The surface this nanobody covered was built mostly from loops, with a stretch of strand and parts of nearby helices, and it offered a mix of hydrophobic side chains, exposed backbone and charged groups. It belonged to a pyridine nucleotide-disulphide oxidoreductase dimerisation domain-containing protein from a Gemmatimonadota bacterium. All structures and binding effects here were computed with a model, not measured.

Target sequence: MSDRFPVYGLFIDPALGRVGMTEKEAVAKGLNVLTATRRMSQIGRAKEMGETLGFAKLLVDADADTDLILGAAILGPGGDEIVNMLAAFMYSGLPCRRYPKSVLVHPTISELMPWILDSLKPVESSVG

Starting nanobody: EVQLVESGGGLVQAGGSLRLSCVASGITISRSAMAWYRQPPGNERDWVATIGRHRTGYADSVKGRFTVSRDNAKNTLYLQMNSLEPEDTATYYCWDHRNRIWGQGTLVTVSS

Structure prediction before any mutation:
Amino acid sequence: MSDRFPVYGLFIDPALGRVGMTEKEAVAKGLNVLTATRRMSQIGRAKEMGETLGFAKLLVDADADTDLILGAAILGPGGDEIVNMLAAFMYSGLPCRRYPKSVLVHPTISELMPWILDSLKPVESSVG
Amino acid sequence: EVQLVESGGGLVQAGGSLRLSCVASGITISRSAMAWYRQPPGNERDWVATIGRHRTGYADSVKGRFTVSRDNAKNTLYLQMNSLEPEDTATYYCWDHRNRIWGQGTLVTVSS
Repeated sequence: MSDRFPVYGLFIDPALGRVGMTEKEAVAKGLNVLTATRRMSQIGRAKEMGETLGFAKLLVDADADTDLILGAAILGPGGDEIVNMLAAFMYSGLPCRRYPKSVLVHPTISELMPWILDSLKPVESSVG
Repeated sequence: EVQLVESGGGLVQAGGSLRLSCVASGITISRSAMAWYRQPPGNERDWVATIGRHRTGYADSVKGRFTVSRDNAKNTLYLQMNSLEPEDTATYYCWDHRNRIWGQGTLVTVSS
């Protein structure tokens, strides 16, 4: 039994990091998922850097009692580094509610991952 | 038979408050992510709020003003709407994401 999931980065400007499954993959598997997205233009640290192209997107399992992060995509400053952090958390098997909010380095883009989860909504393609 | 029935809509002055209810039958809402959507006149349905097992989420336009909650014993989803604005005028629907079922909607009209 494999518990591995994909993690990769593309070193373009801005960088891209990806981990886990995409929204398309999750919907195709019949999973009930919630998604949250923030554009870099909505993130204070990215604005301070003048790096407002891109987004941070997270997918969470809406079914069962697991509440697990299923995947993420980060296009923006440090996207490749942020997905390493997310991958480490995902491999822990902990539900997303265990992602700490108040102890992370501020200001950073990566500190916002748990706060983005305050905007989880049903994925558009699965709402009939 | 599975149903979601919204209630609590009505006419309210800007700055006022309303509490919407969505009573579920034939399903157990505690096992599902539930959401509120709204459809302004002549527009598509827009996401408003989500309540999952452990987290809530809100559209930016309603953060700080609206609160989603549920009472699992009554199998009922709530939306407390405070500081209402004319732009909040819409038919409000509850959505059971697990079972992919809409309610019938309840109309909220906010007058200036």

Residues are numbered sequentially along each chain, without an antibody numbering scheme. In the starting model, the binder's Ala35, Tyr37, Trp95 and His97 gathered around target Pro122, while binder Trp47 lay along target Ser119 to Lys121. CDR2 reached toward the target's Ala64, Asp67, Arg97 and Asp118, and CDR3 met its Asn32 to Leu34 segment. Each candidate was compared with the reference, meaning the best design up to that point, and every swap was in the binder.

The first candidate changed Gly57 to Leu and Tyr58 to Leu in CDR2, and it underperformed the starting design in silico. Gly57 had only grazed target Asp118 to Leu120, while Tyr58 had shared a backbone-to-backbone hydrogen bond with target Asp118. The variant could not be placed reliably, so its contacts were unknown. Leucine needs more room than glycine and allows fewer backbone shapes, which may have disturbed this pairing.

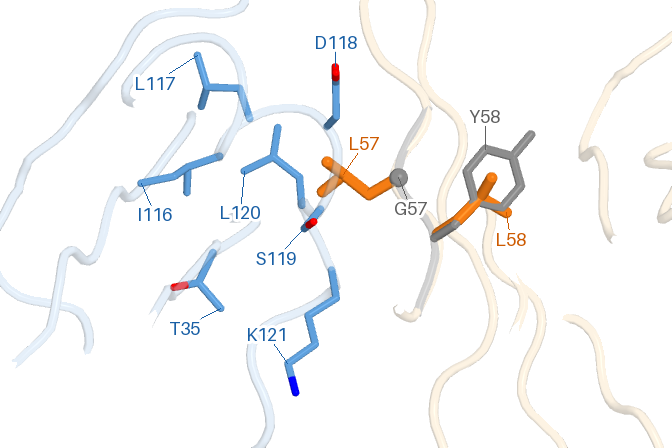
Gly57 to Leu and Tyr58 to Leu, overlaid on the earlier pose, with old side chains in gray, new ones in orange and target residues, including Asp118 to Leu120, in blue. In every panel, a dashed line is a polar contact in that particular model; only those that persist from model to model count as bonds in the text.

Swapping Thr50 to Val and Thr56 to Ile also gave a candidate that underperformed in silico. Binder Thr50 had done two jobs, resting against target Leu34 and hydrogen bonding to the backbone of target Leu120, whereas Thr56 had made little contact. Valine has nearly the shape of threonine but no hydroxyl, so losing that bond was a plausible cause, although there was no dependable pose to confirm it.

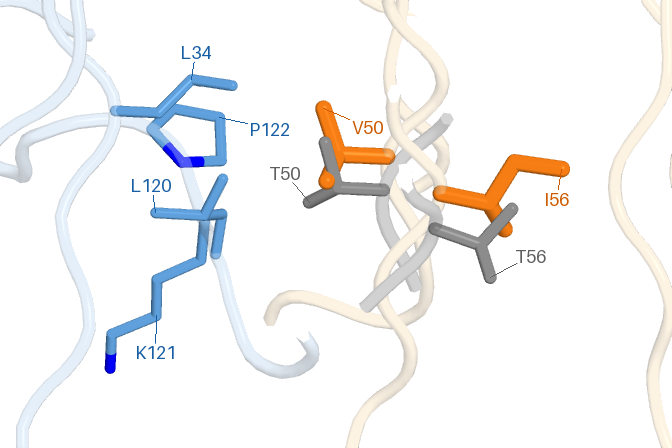
Thr50 to Val and Thr56 to Ile, with target Leu34, Leu120, Lys121 and Pro122.

Next came Tyr58 to Asn with His97 to Asn, which outperformed the reference in silico by a wide margin. In CDR3, Asn97 kept the histidine's hydrogen bond to the backbone of target Val33 and its contact with Pro122, gave up contact with Leu34, and added a hydrogen bond to target Asn32. A compact amide that both donates and accepts hydrogen bonds probably suited this polar edge.

In CDR2, Asn58 lost the backbone bond to target Asp118, binder Arg55 moved its salt bridge from target Asp118 to Asp67, and binder His54 gained a bond to the backbone of target Asp65. With changes in both loops, neither swap could take sole credit. Both were carried forward in the new reference.

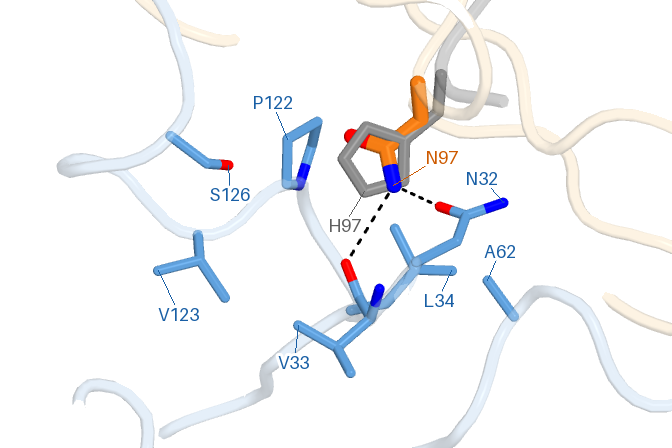
His97 to Asn, with target Asn32, Val33, Leu34 and Pro122 among the residues drawn.

Changing the same positions again, Asn58 to Arg and Asn97 to Ser, made the candidate underperform heavily in silico. Ser97 still bonded to target Asn32 but no longer engaged Val33 or Pro122, and Arg58 remained on the fringe near target Asp118. Binder Arg55 also shifted back from target Asp67 to Asp118. Serine may have been too short to span the site that asparagine had filled.

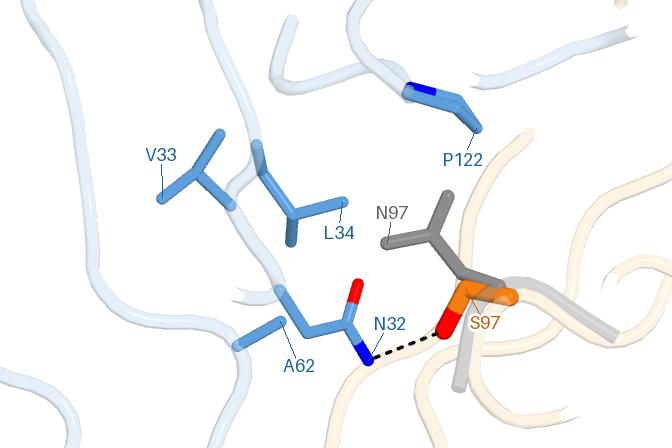
Asn97 to Ser, beside target Asn32, Val33, Leu34, Ala62 and Pro122.

With Gly57 to Arg and Asn58 to Thr, the design fell far below the reference in silico. Both original residues had only skimmed the target around Asp118, and the variant had no trustworthy pose. Since there was little direct contact to lose, crowding or a change in CDR2 shape seemed a likelier explanation.

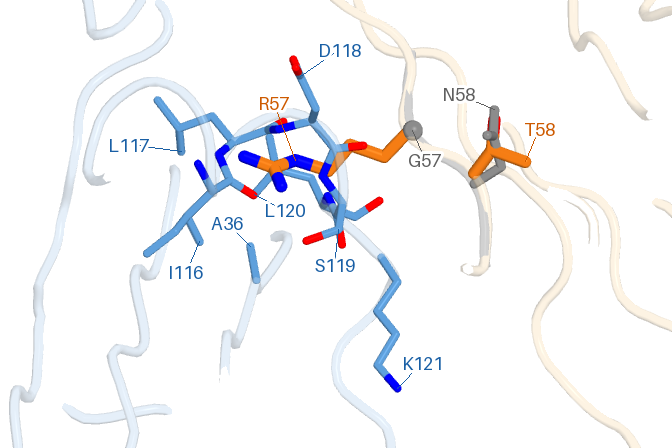
Gly57 to Arg and Asn58 to Thr, superimposed on the earlier pose near target Ile116 to Lys121.

A candidate combining Ser32 to Lys in CDR1 with Arg100 to Lys in CDR3 outperformed the reference in silico. Binder position 32 had no lasting target contact before or after, and Lys100 touched target Ser126 less than the arginine had. Elsewhere, binder Arg98 gained a hydrogen bond to the backbone of target Gly30, and binder Arg55 traded target Asp67 for Asp118. The swapped residues' own contacts did not explain the gain, which may have been indirect. Both lysines joined the reference.

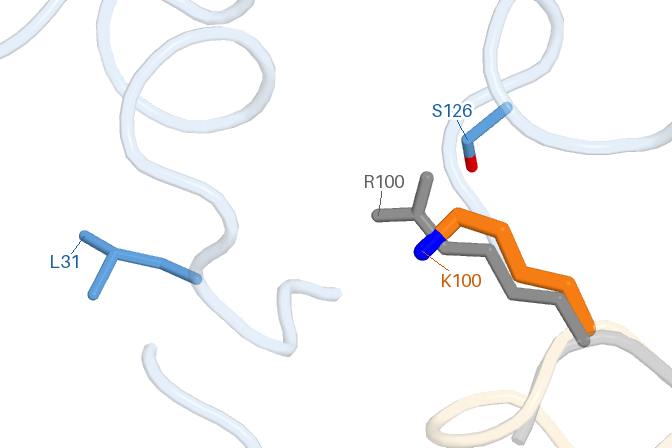
Arg100 to Lys, with target Leu31 and Ser126.

Ala35 to Asp together with Thr50 to Ile underperformed by a large margin in silico. Binder Ala35 had sat against target Pro122, close to where Thr50 met target Leu34 and Leu120. No reliable complex emerged, but the chemistry suggested two problems: aspartate put a charge against a nonpolar ring, and isoleucine could not supply threonine's hydrogen bond.

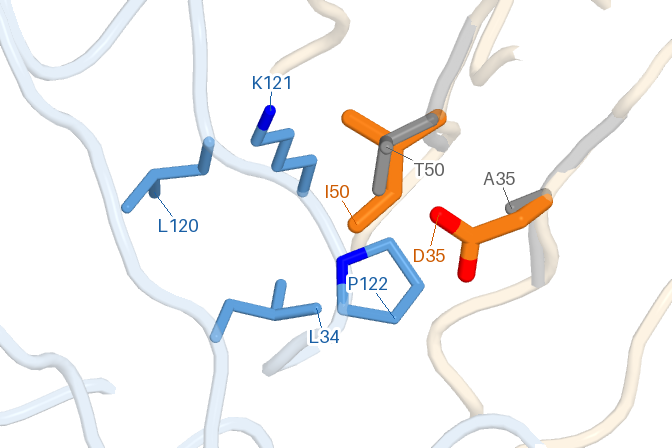
Ala35 to Asp and Thr50 to Ile, laid over the earlier pose with target Leu34 and Leu120 to Pro122.

The candidate carrying Thr50 to Phe and Arg98 to Tyr greatly underperformed in silico, and its position on the target was uncertain. Phenylalanine brought a large ring with no hydroxyl to the site between target Leu34 and Leu120. Tyrosine replaced a flexible, charged side chain that had reached the backbone of target Gly30 and leaned on Asn32. Either change could have been costly.

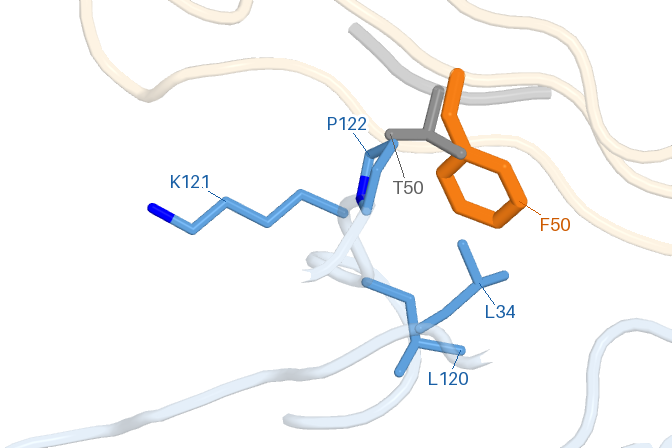
Thr50 to Phe, shown with target Leu34, Leu120, Lys121 and Pro122.

Two prolines were introduced next, Ala35 to Pro and Gly57 to Pro, and the result was a steep drop in silico. The alanine had touched target Pro122 and the glycine had brushed Asp118 and Ser119, but the model found no convincing arrangement for their replacements. Proline restricts the backbone and removes its amide hydrogen, so the nanobody's own strands may have suffered.

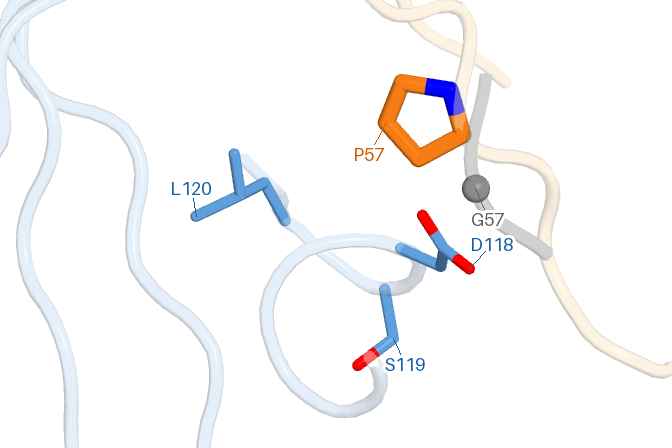
Gly57 to Pro, near target Asp118, Ser119 and Leu120.

Pairing Ala35 to Gly with Arg98 to Tyr underperformed severely in silico. Glycine removed the methyl group that had met target Pro122, and tyrosine again displaced the arginine that had bonded to target Gly30. Without a settled pose the effects could not be separated, though a small cavity and a looser backbone at binder position 35 were reasonable suspects.

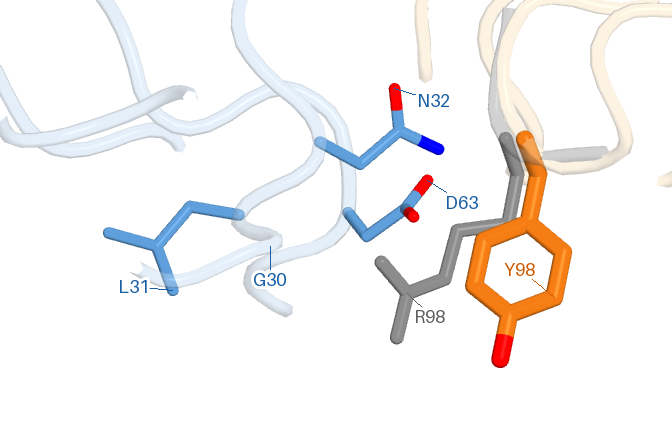
Arg98 to Tyr, with target Gly30, Leu31, Asn32 and Asp63.

Gly52 to Thr and Asn58 to Gln, both in CDR2, produced a candidate that outperformed the reference in silico. Thr52 made a glancing contact with target Leu34 where glycine had made no steady one, and Gln58 stayed as marginal to target Asp118 as asparagine had been. Binder Arg55 regained its salt bridge to target Asp67 and no longer sat near the positive charge of target Lys101, although binder Ala33 lost contact with target Leu34. Better charge pairing through a small loop adjustment was one possible reading. This candidate became the reference.

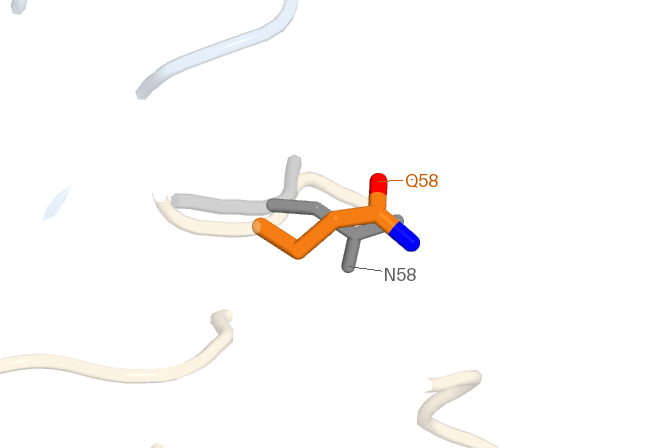
Asn58 to Gln, with no target residue near enough to be drawn.

When Thr50 to Ile was combined with Arg98 to Glu, the candidate underperformed sharply in silico. Ile50 made nonpolar contact with target Leu34, Lys121 and Pro122 but lost the hydrogen bond to Leu120. Glu98 lost both the bond to target Gly30 and the salt bridge to Asp63, whose negative charge it now shared. Binder Asn97 also let go of the target's Val33 backbone. The added hydrophobic contact apparently could not make up for these polar losses.

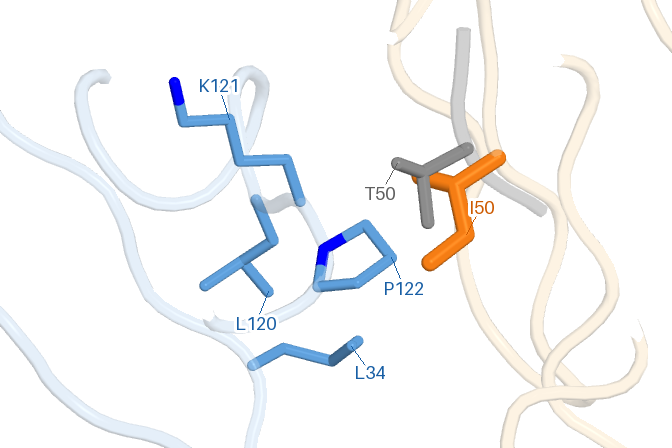
Thr50 to Ile, among target Leu34, Leu120, Lys121 and Pro122.

Arg31 to Tyr with Thr50 to Lys came out far behind the reference in silico. In CDR1, Arg31 had formed a salt bridge with target Asp65, which neutral tyrosine could not reproduce. Lysine placed a long, charged side chain where threonine had fitted against target Leu34. Both looked unfavorable, but the pose was too uncertain to show what happened.

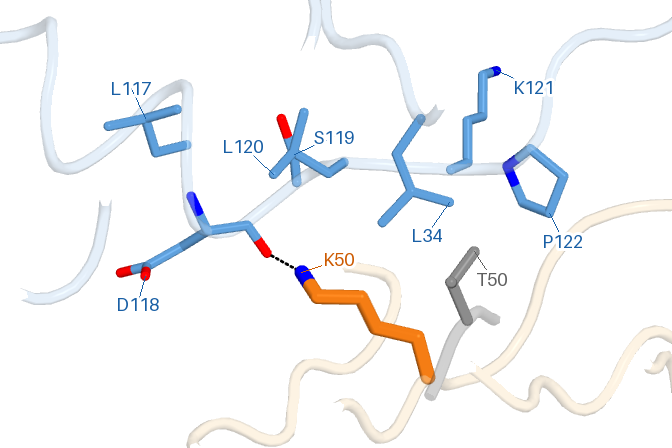
Thr50 to Lys, with target Leu34 and Leu117 to Pro122.

Another candidate restored two starting residues, through Asn97 to His and Lys100 to Arg, and underperformed in silico. His97 retained hydrogen bonds to target Asn32 and Val33 as well as contact with Pro122, and Arg100 was as peripheral as the lysine. The visible loss was next door, where binder Arg98 released target Gly30 and Asn32. A bond from position 97 to target Asn32 was therefore not the whole story, and the swaps may have mattered through how they positioned the rest of CDR3.

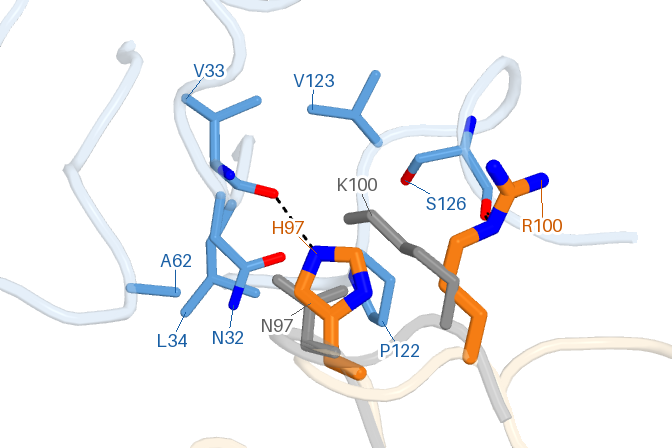
Asn97 to His and Lys100 to Arg, with target residues including Asn32, Val33, Pro122 and Ser126.

Swapping Thr52 to Lys and Gly57 to Lys led to a large underperformance in silico. Thr52 had lightly touched target Leu34 and Gly57 target Asp118, and the variant yielded no credible placement. Nearby acidic residues might seem to invite lysines, but two long cations may have crowded a CDR2 that already carried Arg53 and Arg55.

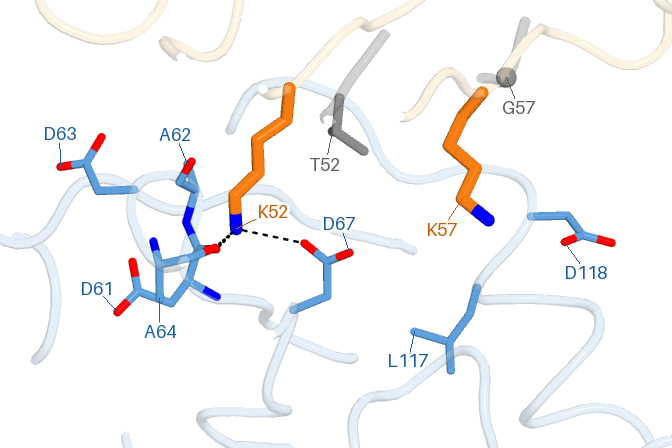
Thr52 to Lys and Gly57 to Lys, with target Asp61 to Ala64, Asp67, Leu117 and Asp118.

The combination of Thr50 to Asn and His54 to Arg strongly underperformed in silico. Asn50 preserved the hydrogen bond to target Leu120 but lost contact with Leu34, the opposite trade to isoleucine's. Arg54 gained a salt bridge to target Asp65, yet gave up the histidine's hydrogen bonds to target Ala64 and Arg97 and brought its own positive charge close to that arginine. The repulsion and lost contacts plausibly outweighed the new bridge.

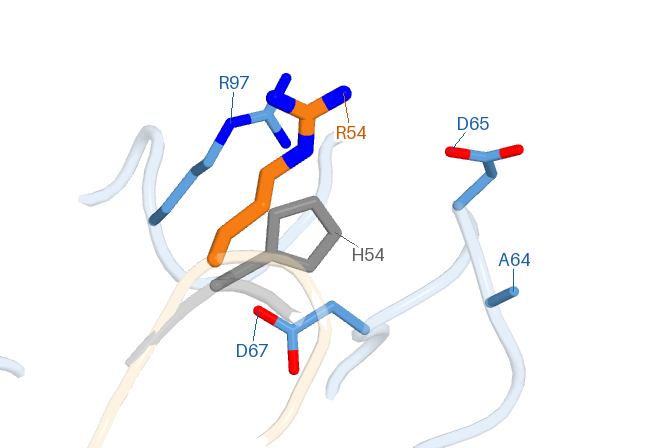
His54 to Arg, with target Ala64, Asp65, Asp67 and Arg97.

Arg55 to Tyr plus Arg98 to Tyr underperformed the reference in silico. Tyr55 settled along target Leu117 to Leu120 and hydrogen bonded to that backbone, while Tyr98 kept contact with target Asn32. However, the arginines' salt bridges to target Asp67 and Asp63 disappeared, as did the bond to target Gly30 and binder His54's bond to target Arg97. Extensive new contact seemingly did not compensate for poorer charge pairing.

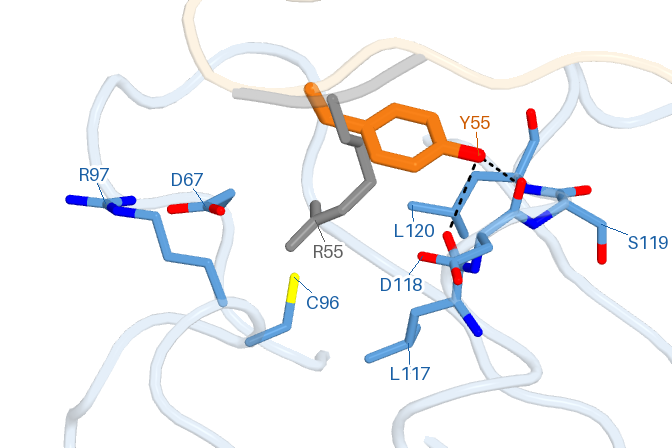
Arg55 to Tyr, with target Asp67, Cys96, Arg97 and Leu117 to Leu120.

A candidate with Thr50 to Asp and Arg98 to Tyr underperformed by a wide margin in silico, leaving no pose firm enough to interpret. Aspartate lacked threonine's methyl group and would have had to shed water to sit beside target Leu34. Tyrosine again removed the positive partner of target Asp63, so either swap may have contributed.

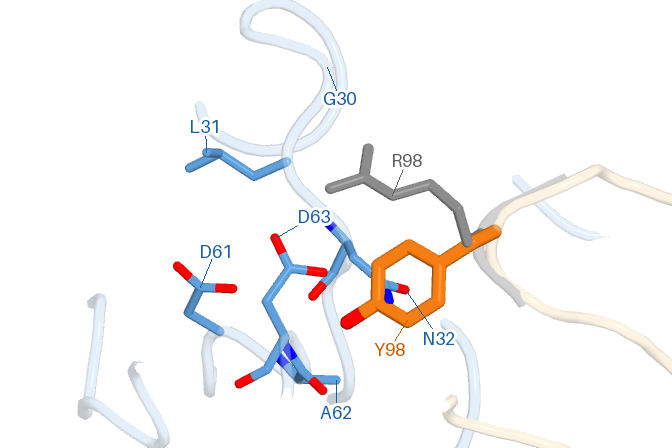
Arg98 to Tyr, overlaid on the earlier pose near target Gly30 to Asn32 and Asp61 to Asp63.

The best design overall carried Ser32 to Lys, Gly52 to Thr, Tyr58 to Gln, His97 to Asn and Arg100 to Lys. It far outperformed the starting nanobody in silico, and its interface was predicted with confidence.

Final sequence: EVQLVESGGGLVQAGGSLRLSCVASGITISRKAMAWYRQPPGNERDWVATITRHRTGQADSVKGRFTVSRDNAKNTLYLQMNSLEPEDTATYYCWDNRNKIWGQGTLVTVSS

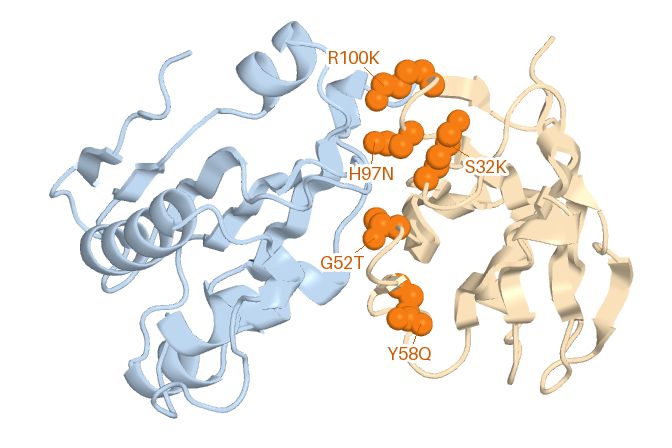
The whole final complex, with the target in pale blue, the binder in pale orange and side chains that differ from the start as orange spheres.

For this target, the predictions favored a nonpolar center, with binder Ala35, Tyr37 and Trp95 around target Pro122, binder Trp47 along target Ser119 to Lys121, and binder Trp102 against target Val127. Those aromatic residues were never varied, so their role rested on modelled contacts alone. Binder position 50 appeared to need threonine's combination of a small nonpolar surface for target Leu34 and a hydroxyl for the Leu120 backbone.

Around that center, the predictions favored a compact amide at binder position 97, facing target Asn32 and Val33, and histidine at binder position 54, beside target Arg97. The target's acidic loop was matched by binder arginines: Arg98 with Asp63, Arg31 and Arg53 with Asp65, and Arg55 with Asp67. The binder's Lys32, Thr52, Gln58 and Lys100 accompanied gains while making little or no direct contact.

Swaps always came in pairs, so rules for single positions remained inferences. With that limit, the predictions argued against replacing the binder's Thr50 or Ala35, adding a side chain at Gly57, shortening Asn97 to serine, or giving up the arginines that faced the acidic loop.